Designing a minibinder against a DUF86 domain-containing protein

A single phenylalanine stands out on this patch of the target, a greasy aromatic ring on a helical surface crowded with acids and bases. Around it lie a few other hydrophobic residues, several glutamates and a handful of lysines and arginines. A binder therefore has to cover greasy ground and deal with charge at the same time. The target is a DUF86 domain-containing protein from Methanosarcinales, and the binder is a 65-residue minibinder.

Target sequence: MTQKDRYLSKFERFIREEEFILTHRIEDEVTERALLYALEVAIEISMDIIAMKIRDMGLKVEDDATNIERITREGILSTSEADFLRQMNGVRNFIVHRYNHLDMDIINEALSRIDELKGIIVKIAEY

Starting binder sequence: MSLKEAFKKAYEELKELMEEVGDEELLNKIPDPNDPNFKYGSIKYYVKYLEYVRRYRRLRRLRRQ

Structure prediction before any mutation:
């Protein structure tokens, strides 16, 4: 199995969650919970892909914020792409810890940018 | 499963789905993994196959309703 083959299962799950995000809207508590879950999983997969790339480059895997910094330092991402990943990681942490106090404007913005997240993690996996 | 095997499996499913829904014109627009010039190392192409497979599975489901 080649180095890139390990990424395939991650992308299979990501695309499933992305499709759910792109085909639904928050309309009630059921869709809200389902979309929050899909978003959380998609971001978590993105952080997993970054960590997998760090390890494949022979670097020590650290926390998500440090891994993003390292990917950026390697020249893989622009500054704006790195800032976007930090924002998405922040959204995932916000969901995990603050269910009762979620800022839905932040959540809706993250949902609307899920295709941009996909493009960035494909670029990282291709490196 | 190898990347080559993954591409071929996804392509065959997509081909069957496109034929079932009658959208065979799009078959000419997607890369064919049996083409000698096919780029098996492209995760981008694999992701595109996955997106199309999910799209056509959804279209098939809607038509059966």
């Amino acid at each position: 199995m080649t180095q890139k083959d390990r990424y395939l299962s991650k992308f299979e799950r990501f695309i499933r969650e992305e499709e759910f995000i792109l085909t639904h809207r928050i309309e009630d508590e059921v869709t809200e919970r389902a979309l929050l879950y899909a978003l959380e999983v998609a971001i978590e997969i993105s952080m997993d892909i970054i960590a997998m790339k760090i390890r494949d480059m022979g670097l020590k895997v650290e926390d998500d914020a440090t891994n993003i910094e390292r990917i950026t330092r390697e020249g893989i991402l622009s500054t704006s792409e790195a800032d976007f990943l930090r924002q998405m990681n922040g959204v995932r942490n916000f969901i995990v810890h603050r269910y009762n106090h979620l800022d839905m404007d932040i959540i809706n913005e993250a949902l609307s940018r899920i295709d941009e997240l996909k493009g960035i993690i494909v670029k990282i996996a291709e490196y | 499963m190898s990347l080559k095997e993954a591409f071929k499996k996804a392509y065959e499913e997509l081909k069957e789905l496109m034929e079932e829904v009658g959208d065979e014109e799009l078959l000419n627009k997607i890369p064919d993994p049996n083409d000698p010039n096919f780029k098996y190392g492209s995760i981008k192409y694999y992701v595109k196959y996955l997106e199309y497979v999910r799209r056509y599975r959804r279209l098939r489901r809607l038509r059966r309703q």

The phenylalanine is the target's Phe11. In the starting design, the binder's helix 3 does most of the work. Its Ile43 and Val47 cover Phe11, Leu50 sits against the target's Glu12 and Ile15, and Arg54 and Arg58 form salt bridges with the target's Glu19. Near the binder's N-terminus, Leu3 meets the target's Asp5 and Leu8. The structures are modelled, and every verdict on binding is computed from them rather than measured. Each mutant below is compared with the current lead, which at first is the starting design.

Q: What does isoleucine in place of Tyr46, on the binder's helix 3, do?

A: This mutant is predicted to bind worse, and the starting design remains the current lead. Tyr46 rests on the target's Leu8 and Glu12 and hydrogen-bonds to Glu12. With isoleucine the model gives no trustworthy placement, so the new contacts can't be read. Isoleucine has neither the ring nor the hydroxyl, and this replacement can't tell which loss matters.

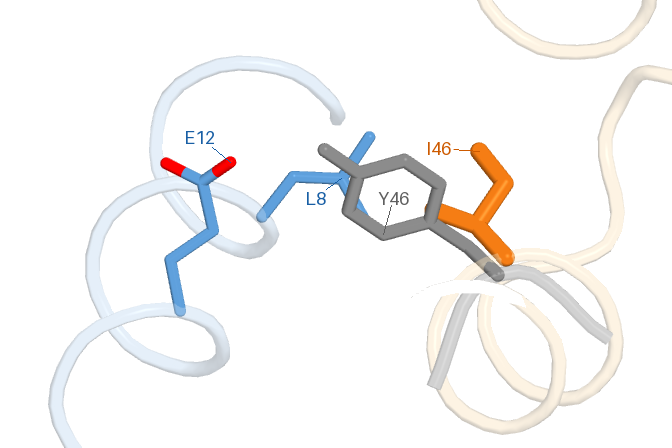
Isoleucine (orange) in place of the binder's Tyr46 (gray), with the target's Leu8 and Glu12 in blue. The close-ups each come from a single predicted structure, whose polar contacts are dashed; some don't hold up in repeat predictions, and the text doesn't count them.

Q: And isoleucine in place of Val47, one position further along the same helix?

A: Predicted affinity is essentially unchanged, so the current lead stays. Val47 packs against the target's Phe11, Ile15 and Val122; Ile47 keeps the first two but loses Val122. The side chains are both greasy and similar in size, which probably explains the small effect.

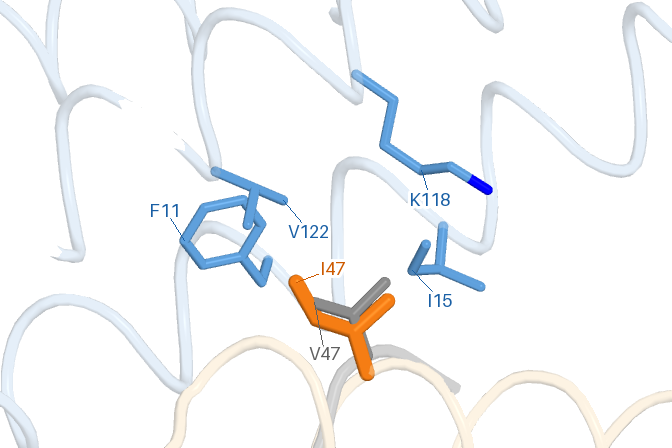
Isoleucine in place of the binder's Val47, near the target's Phe11, Ile15, Lys118 and Val122.

Q: What if three replacements arrive together: tyrosine in place of Leu3 on helix 1, and tyrosine in place of Val47 and alanine in place of Glu51 on helix 3?

A: The triple mutant is predicted to bind worse, and the lead is kept. In the lead, Leu3 packs on the target's Asp5 and Leu8, while Glu51 pairs with the target's Lys118 but lies near the like-charged Glu18 and Asp115. None of the three new side chains is placed reliably. Alanine can't form the salt bridge, but the fall can't be pinned on any one replacement.

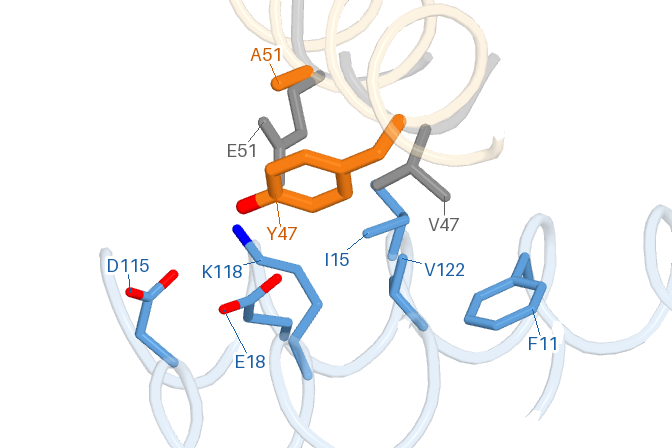
Tyrosine in place of the binder's Val47 and alanine in place of Glu51, laid onto the earlier design's pose, with the target's Phe11, Ile15, Glu18, Asp115, Lys118 and Val122.

Q: How does phenylalanine in place of Arg54, lower on helix 3, compare?

A: It is predicted to bind far better and becomes the current lead. Arg54 packs on the target's Ile15, Arg16 and Glu19 and has a salt bridge with Glu19. Phe54 gives up that bridge, keeps all three neighbours and adds Glu12. The likely gain is a broad greasy ring against Ile15 and its surroundings. Tyr46 loses its hydrogen bond to Glu12 here, so that bond doesn't seem essential.

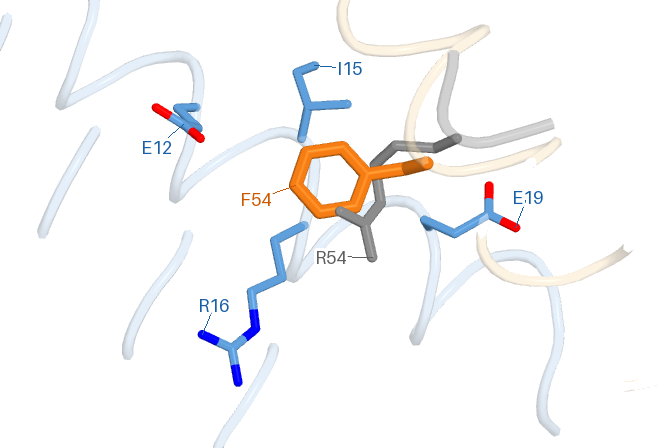
Phenylalanine in place of the binder's Arg54, beside the target's Glu12, Ile15, Arg16 and Glu19.

Q: With Phe54 in place, what does asparagine do in place of Ile43, at the start of helix 3?

A: Predicted affinity falls steeply, and the lead carries on unchanged. Ile43 packs on the target's Lys4, Phe11, Ala125 and Glu126, and its backbone hydrogen-bonds to Glu126. The model can't settle Asn43 into a dependable position. A polar side chain is probably a poor partner for Phe11 and Ala125.

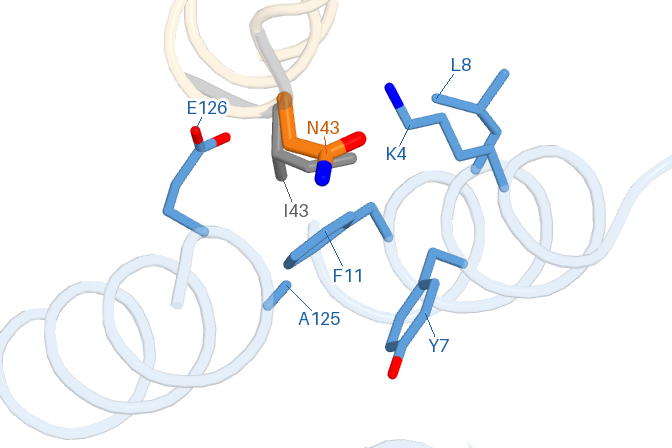
Asparagine in place of the binder's Ile43, near the target's Lys4, Tyr7, Leu8, Phe11, Ala125 and Glu126.

Q: What about arginine in place of Ser42, leucine in place of Ile43 and isoleucine in place of Phe54, all at once?

A: This mutant is predicted to bind far worse, so it is set aside. Ser42, in the loop before helix 3, hydrogen-bonds to the target's Glu126. The model is unsure where all three new side chains go. Losing the ring at position 54 may contribute, but the replacements can't be separated.

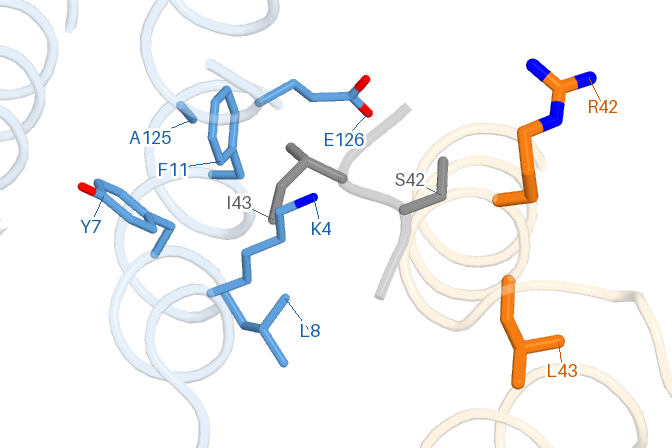
Leucine in place of the binder's Ile43 and arginine in place of Ser42, laid onto the earlier design's pose, with the target's Lys4, Tyr7, Leu8, Phe11, Ala125 and Glu126.

Q: Next, alanine in place of Pro31, arginine in place of Lys44 and tyrosine in place of Phe54: how do they fare together?

A: They are predicted to bind worse, and the current lead stands. Position 31, in a loop, has no steady contact with the target before or after. Arg44 keeps the backbone hydrogen bond to the target's Glu126 and packs on Val122. Tyr54 keeps Ile15, Arg16 and Glu19 but loses Glu12. Its added polar hydroxyl may be unwelcome, though the combination leaves that unproven.

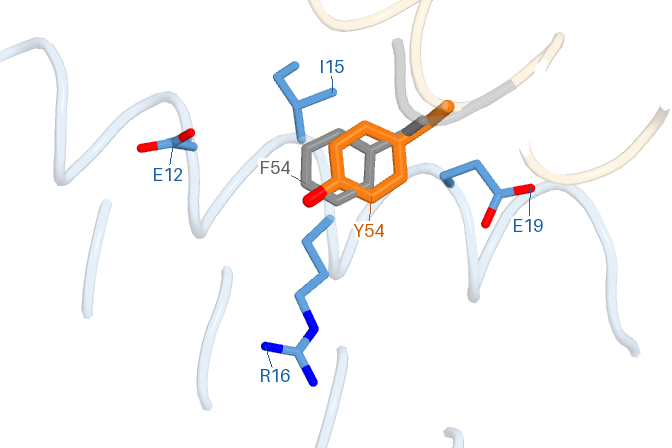
Tyrosine in place of the binder's Phe54, with the target's Glu12, Ile15, Arg16 and Glu19.

Q: What does histidine alone do in place of Phe54?

A: Predicted affinity drops, and Phe54 is retained in the lead. His54 still packs on the target's Ile15, Arg16 and Glu19, but no longer on Glu12. Histidine's ring is smaller and more polar than phenylalanine's, which probably makes it a weaker greasy cover.

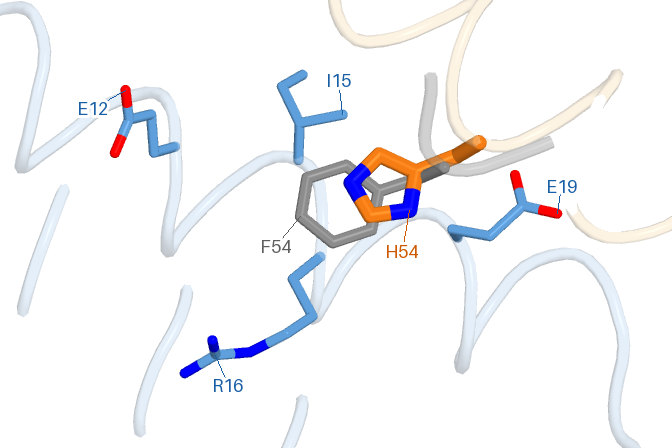
Histidine in place of the binder's Phe54, with the target's Glu12, Ile15, Arg16 and Glu19.

Q: And valine at the same spot, in place of Phe54?

A: Valine is also predicted to bind worse, so the lead doesn't change. It too keeps the target's Ile15, Arg16 and Glu19 and loses Glu12. Valine is greasy but small and has no ring, so it likely covers less of the surface.

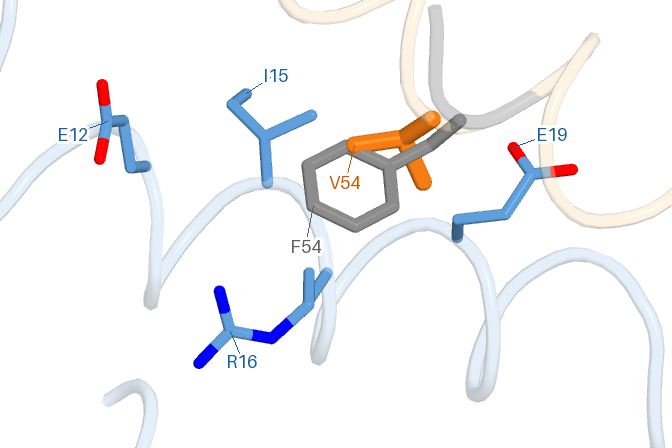
Valine in place of the binder's Phe54, with the target's Glu12, Ile15, Arg16 and Glu19.

Q: What follows from proline in place of Leu50, in the middle of helix 3?

A: Binding is predicted to be far worse, and the lead keeps its leucine. Leu50 packs on the target's Phe11, Glu12 and Ile15, while Pro50 has no dependable placement. Proline commonly disrupts helices, so the damage may reach beyond this one side chain.

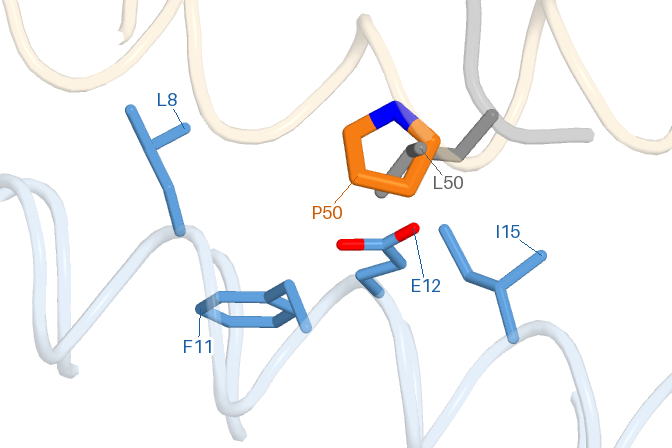
Proline in place of the binder's Leu50, near the target's Leu8, Phe11, Glu12 and Ile15.

Q: Back at the start of helix 3, how does glutamate do in place of Ile43?

A: This mutant is predicted to bind far worse and isn't carried forward. The contacts of Ile43 with the target's Lys4, Phe11, Ala125 and Glu126 can't be traced with any confidence for Glu43. A negative charge beside Glu126 is probably unfavorable, even with Lys4 nearby.

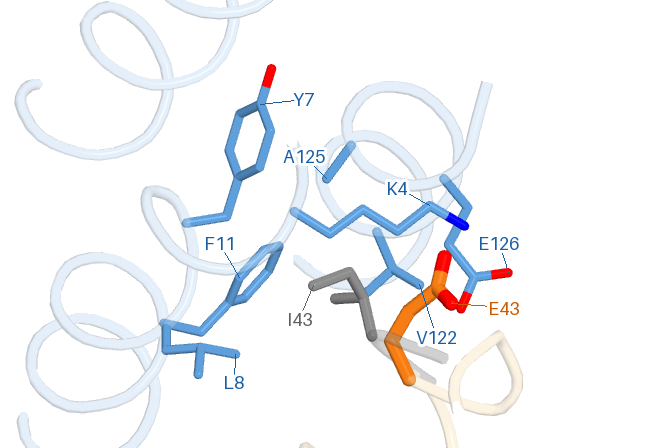
Glutamate in place of the binder's Ile43, laid onto the earlier design's pose, with the target's Lys4, Tyr7, Leu8, Phe11, Val122, Ala125 and Glu126.

Q: What does alanine do in place of Val47?

A: Predicted affinity falls by a large margin, and Val47 stays in the lead. Valine packs on the target's Phe11, Ile15 and Val122, whereas alanine makes only faint contact with Ile15. The side chain is probably too short to fill the space.

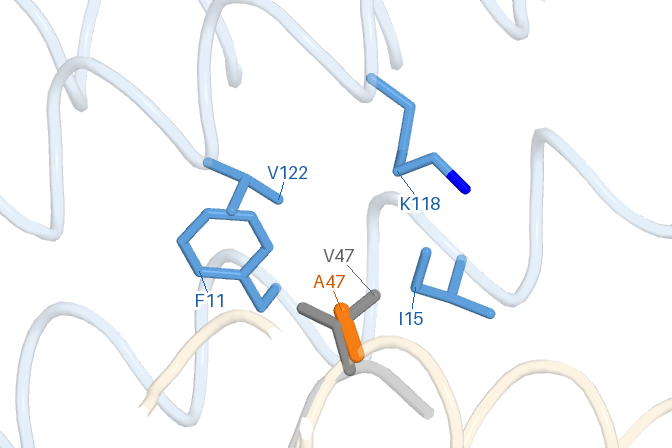
Alanine in place of the binder's Val47, with the target's Phe11, Ile15, Lys118 and Val122.

Q: How do threonine in place of Ser2, isoleucine in place of Leu14 and glutamine in place of Glu51 do as a set?

A: The set is predicted to bind far better and becomes the current lead. Thr2, in the N-terminal loop, now packs on the target's Met1, which Ser2 doesn't steadily touch. Position 14, on helix 1, has no steady target contact either way. Gln51 gives up the salt bridge with the target's Lys118 and has only light contact there and with Ile15 and Glu18. It also removes a negative charge near Glu18, a plausible benefit, but the gain can't be assigned to any one replacement.

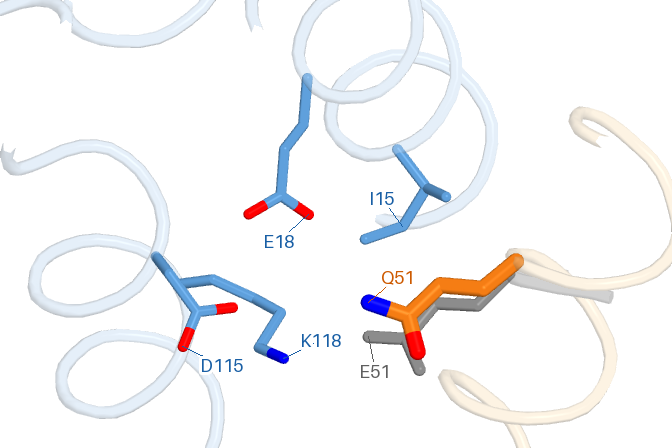
Glutamine in place of the binder's Glu51, near the target's Ile15, Glu18, Asp115 and Lys118.

Q: On this new lead, what does leucine do in place of Phe54?

A: It is predicted to bind far worse, and the lead keeps Phe54. Leu54 holds on to the target's Ile15, Arg16 and Glu19 but loses Glu12, and nearby Leu50 no longer packs on Phe11. Tyr46 regains its hydrogen bond to Glu12, evidently without making up the difference. Leucine is greasy, so the missing aromatic ring is the likelier problem.

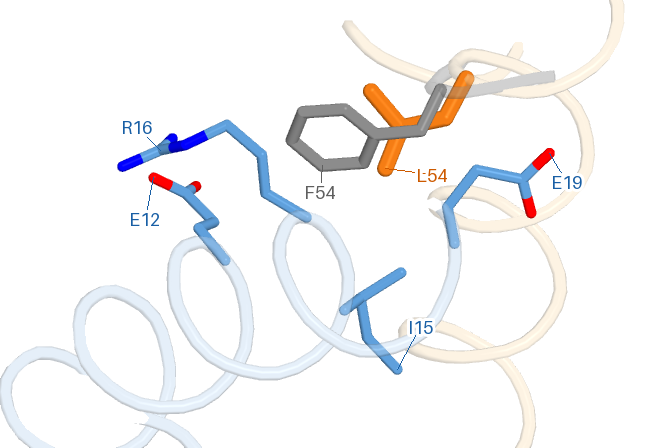
Leucine in place of the binder's Phe54, with the target's Glu12, Ile15, Arg16 and Glu19.

Q: Would phenylalanine in place of Ile43 change things?

A: Yes, for the worse: predicted affinity falls sharply, and the lead is unchanged. Phe43 keeps the target's Phe11, Ala125 and Glu126 and the backbone hydrogen bond to Glu126, trading Lys4 for Tyr7. Around it, Leu3 loses Leu8 and Lys44 loses Val122, while Ala6 gains Leu8 and Val47 gains Val122. The contacts don't fully explain so large a fall; the ring's extra bulk may disturb its neighbours.

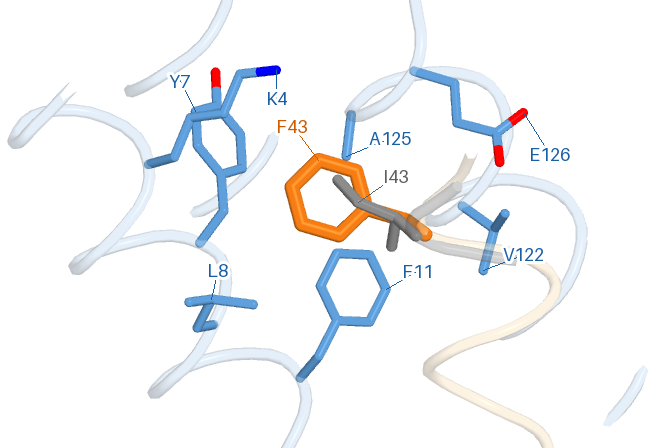
Phenylalanine in place of the binder's Ile43, with the target's Lys4, Tyr7, Leu8, Phe11, Val122, Ala125 and Glu126.

Q: What of tryptophan in place of Ile43, threonine in place of Leu50 and isoleucine in place of Arg58, all on helix 3?

A: Together they are predicted to bind far worse, and the lead holds. Arg58 has a salt bridge with the target's Glu19 and packs on Thr23. None of the new side chains can be located reliably. Isoleucine has no charge to offer Glu19, but the separate effects remain unknown.

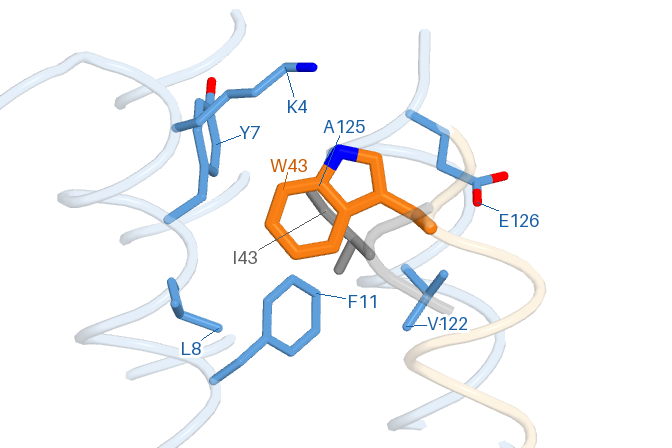
Tryptophan in place of the binder's Ile43, near the target's Lys4, Tyr7, Leu8, Phe11, Val122, Ala125 and Glu126.

Q: Finally, what does alanine do in place of Ile43?

A: Alanine is predicted to bind far worse, and it isn't adopted. Its position in the model is too uncertain to list contacts. It is greasy but much smaller than isoleucine, so it probably leaves the area around the target's Phe11 poorly filled.

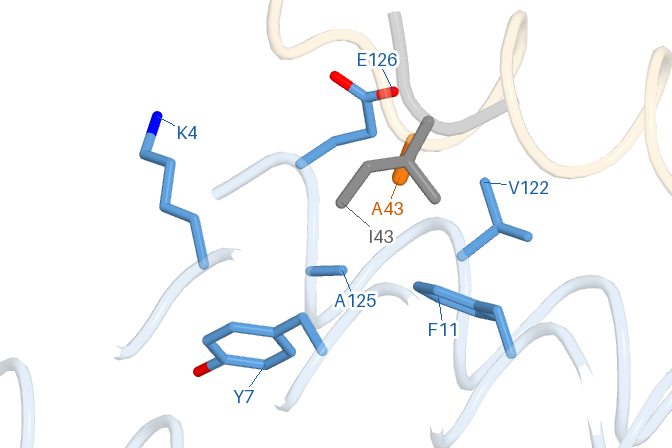
Alanine in place of the binder's Ile43, with the target's Lys4, Tyr7, Phe11, Val122, Ala125 and Glu126.

The best design overall is the current lead at this point: the starting binder with Thr2, Ile14, Gln51 and Phe54. It is predicted to bind far better than the start.

Final binder sequence: MTLKEAFKKAYEEIKELMEEVGDEELLNKIPDPNDPNFKYGSIKYYVKYLQYVFRYRRLRRLRRQ

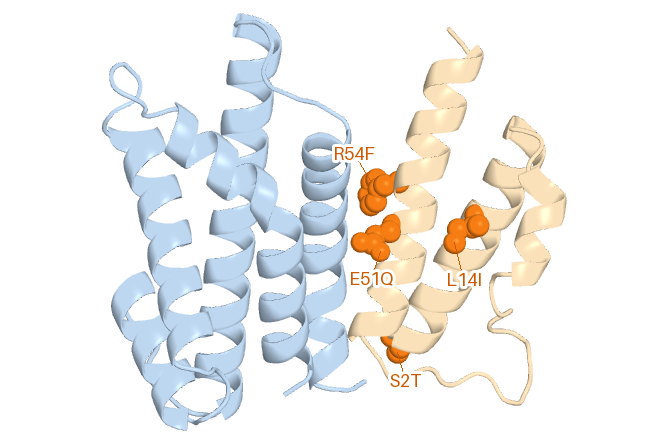
The whole final complex, with the target in pale blue, the binder in pale orange and the side chains that differ from the start as orange spheres.

What does this target want from a binder? The predictions favor a greasy stripe along helix 3, facing the target's Phe11 and Ile15. Position 43 favors isoleucine: polar, charged, smaller and larger aromatic side chains all fare far worse there, and leucine does too, though only tested in company. Position 47 favors a mid-sized branched side chain, with valine and isoleucine about equal and alanine much too small. Position 50 favors leucine; proline is a poor choice, and threonine is doubtful because it was tested only in a group.

Position 54 favors phenylalanine, beside the target's Glu12, Ile15, Arg16 and Glu19. Histidine, valine and leucine each do worse alone, so neither a ring nor greasiness is enough by itself. Tyrosine and isoleucine also appear in weaker combinations. Tyrosine is preferred over isoleucine at position 46, though its hydrogen bond to Glu12 looks dispensable.

Charge needs more caution. Arg58 suits the target's Glu19, but its value was never isolated. Glutamine at position 51, near the target's Glu18 and Lys118, and threonine at position 2, near Met1, belong to a favorable set whose members can't be ranked. The predictions advise against putting polar or negatively charged groups at position 43, or trimming the side chains that cover Phe11.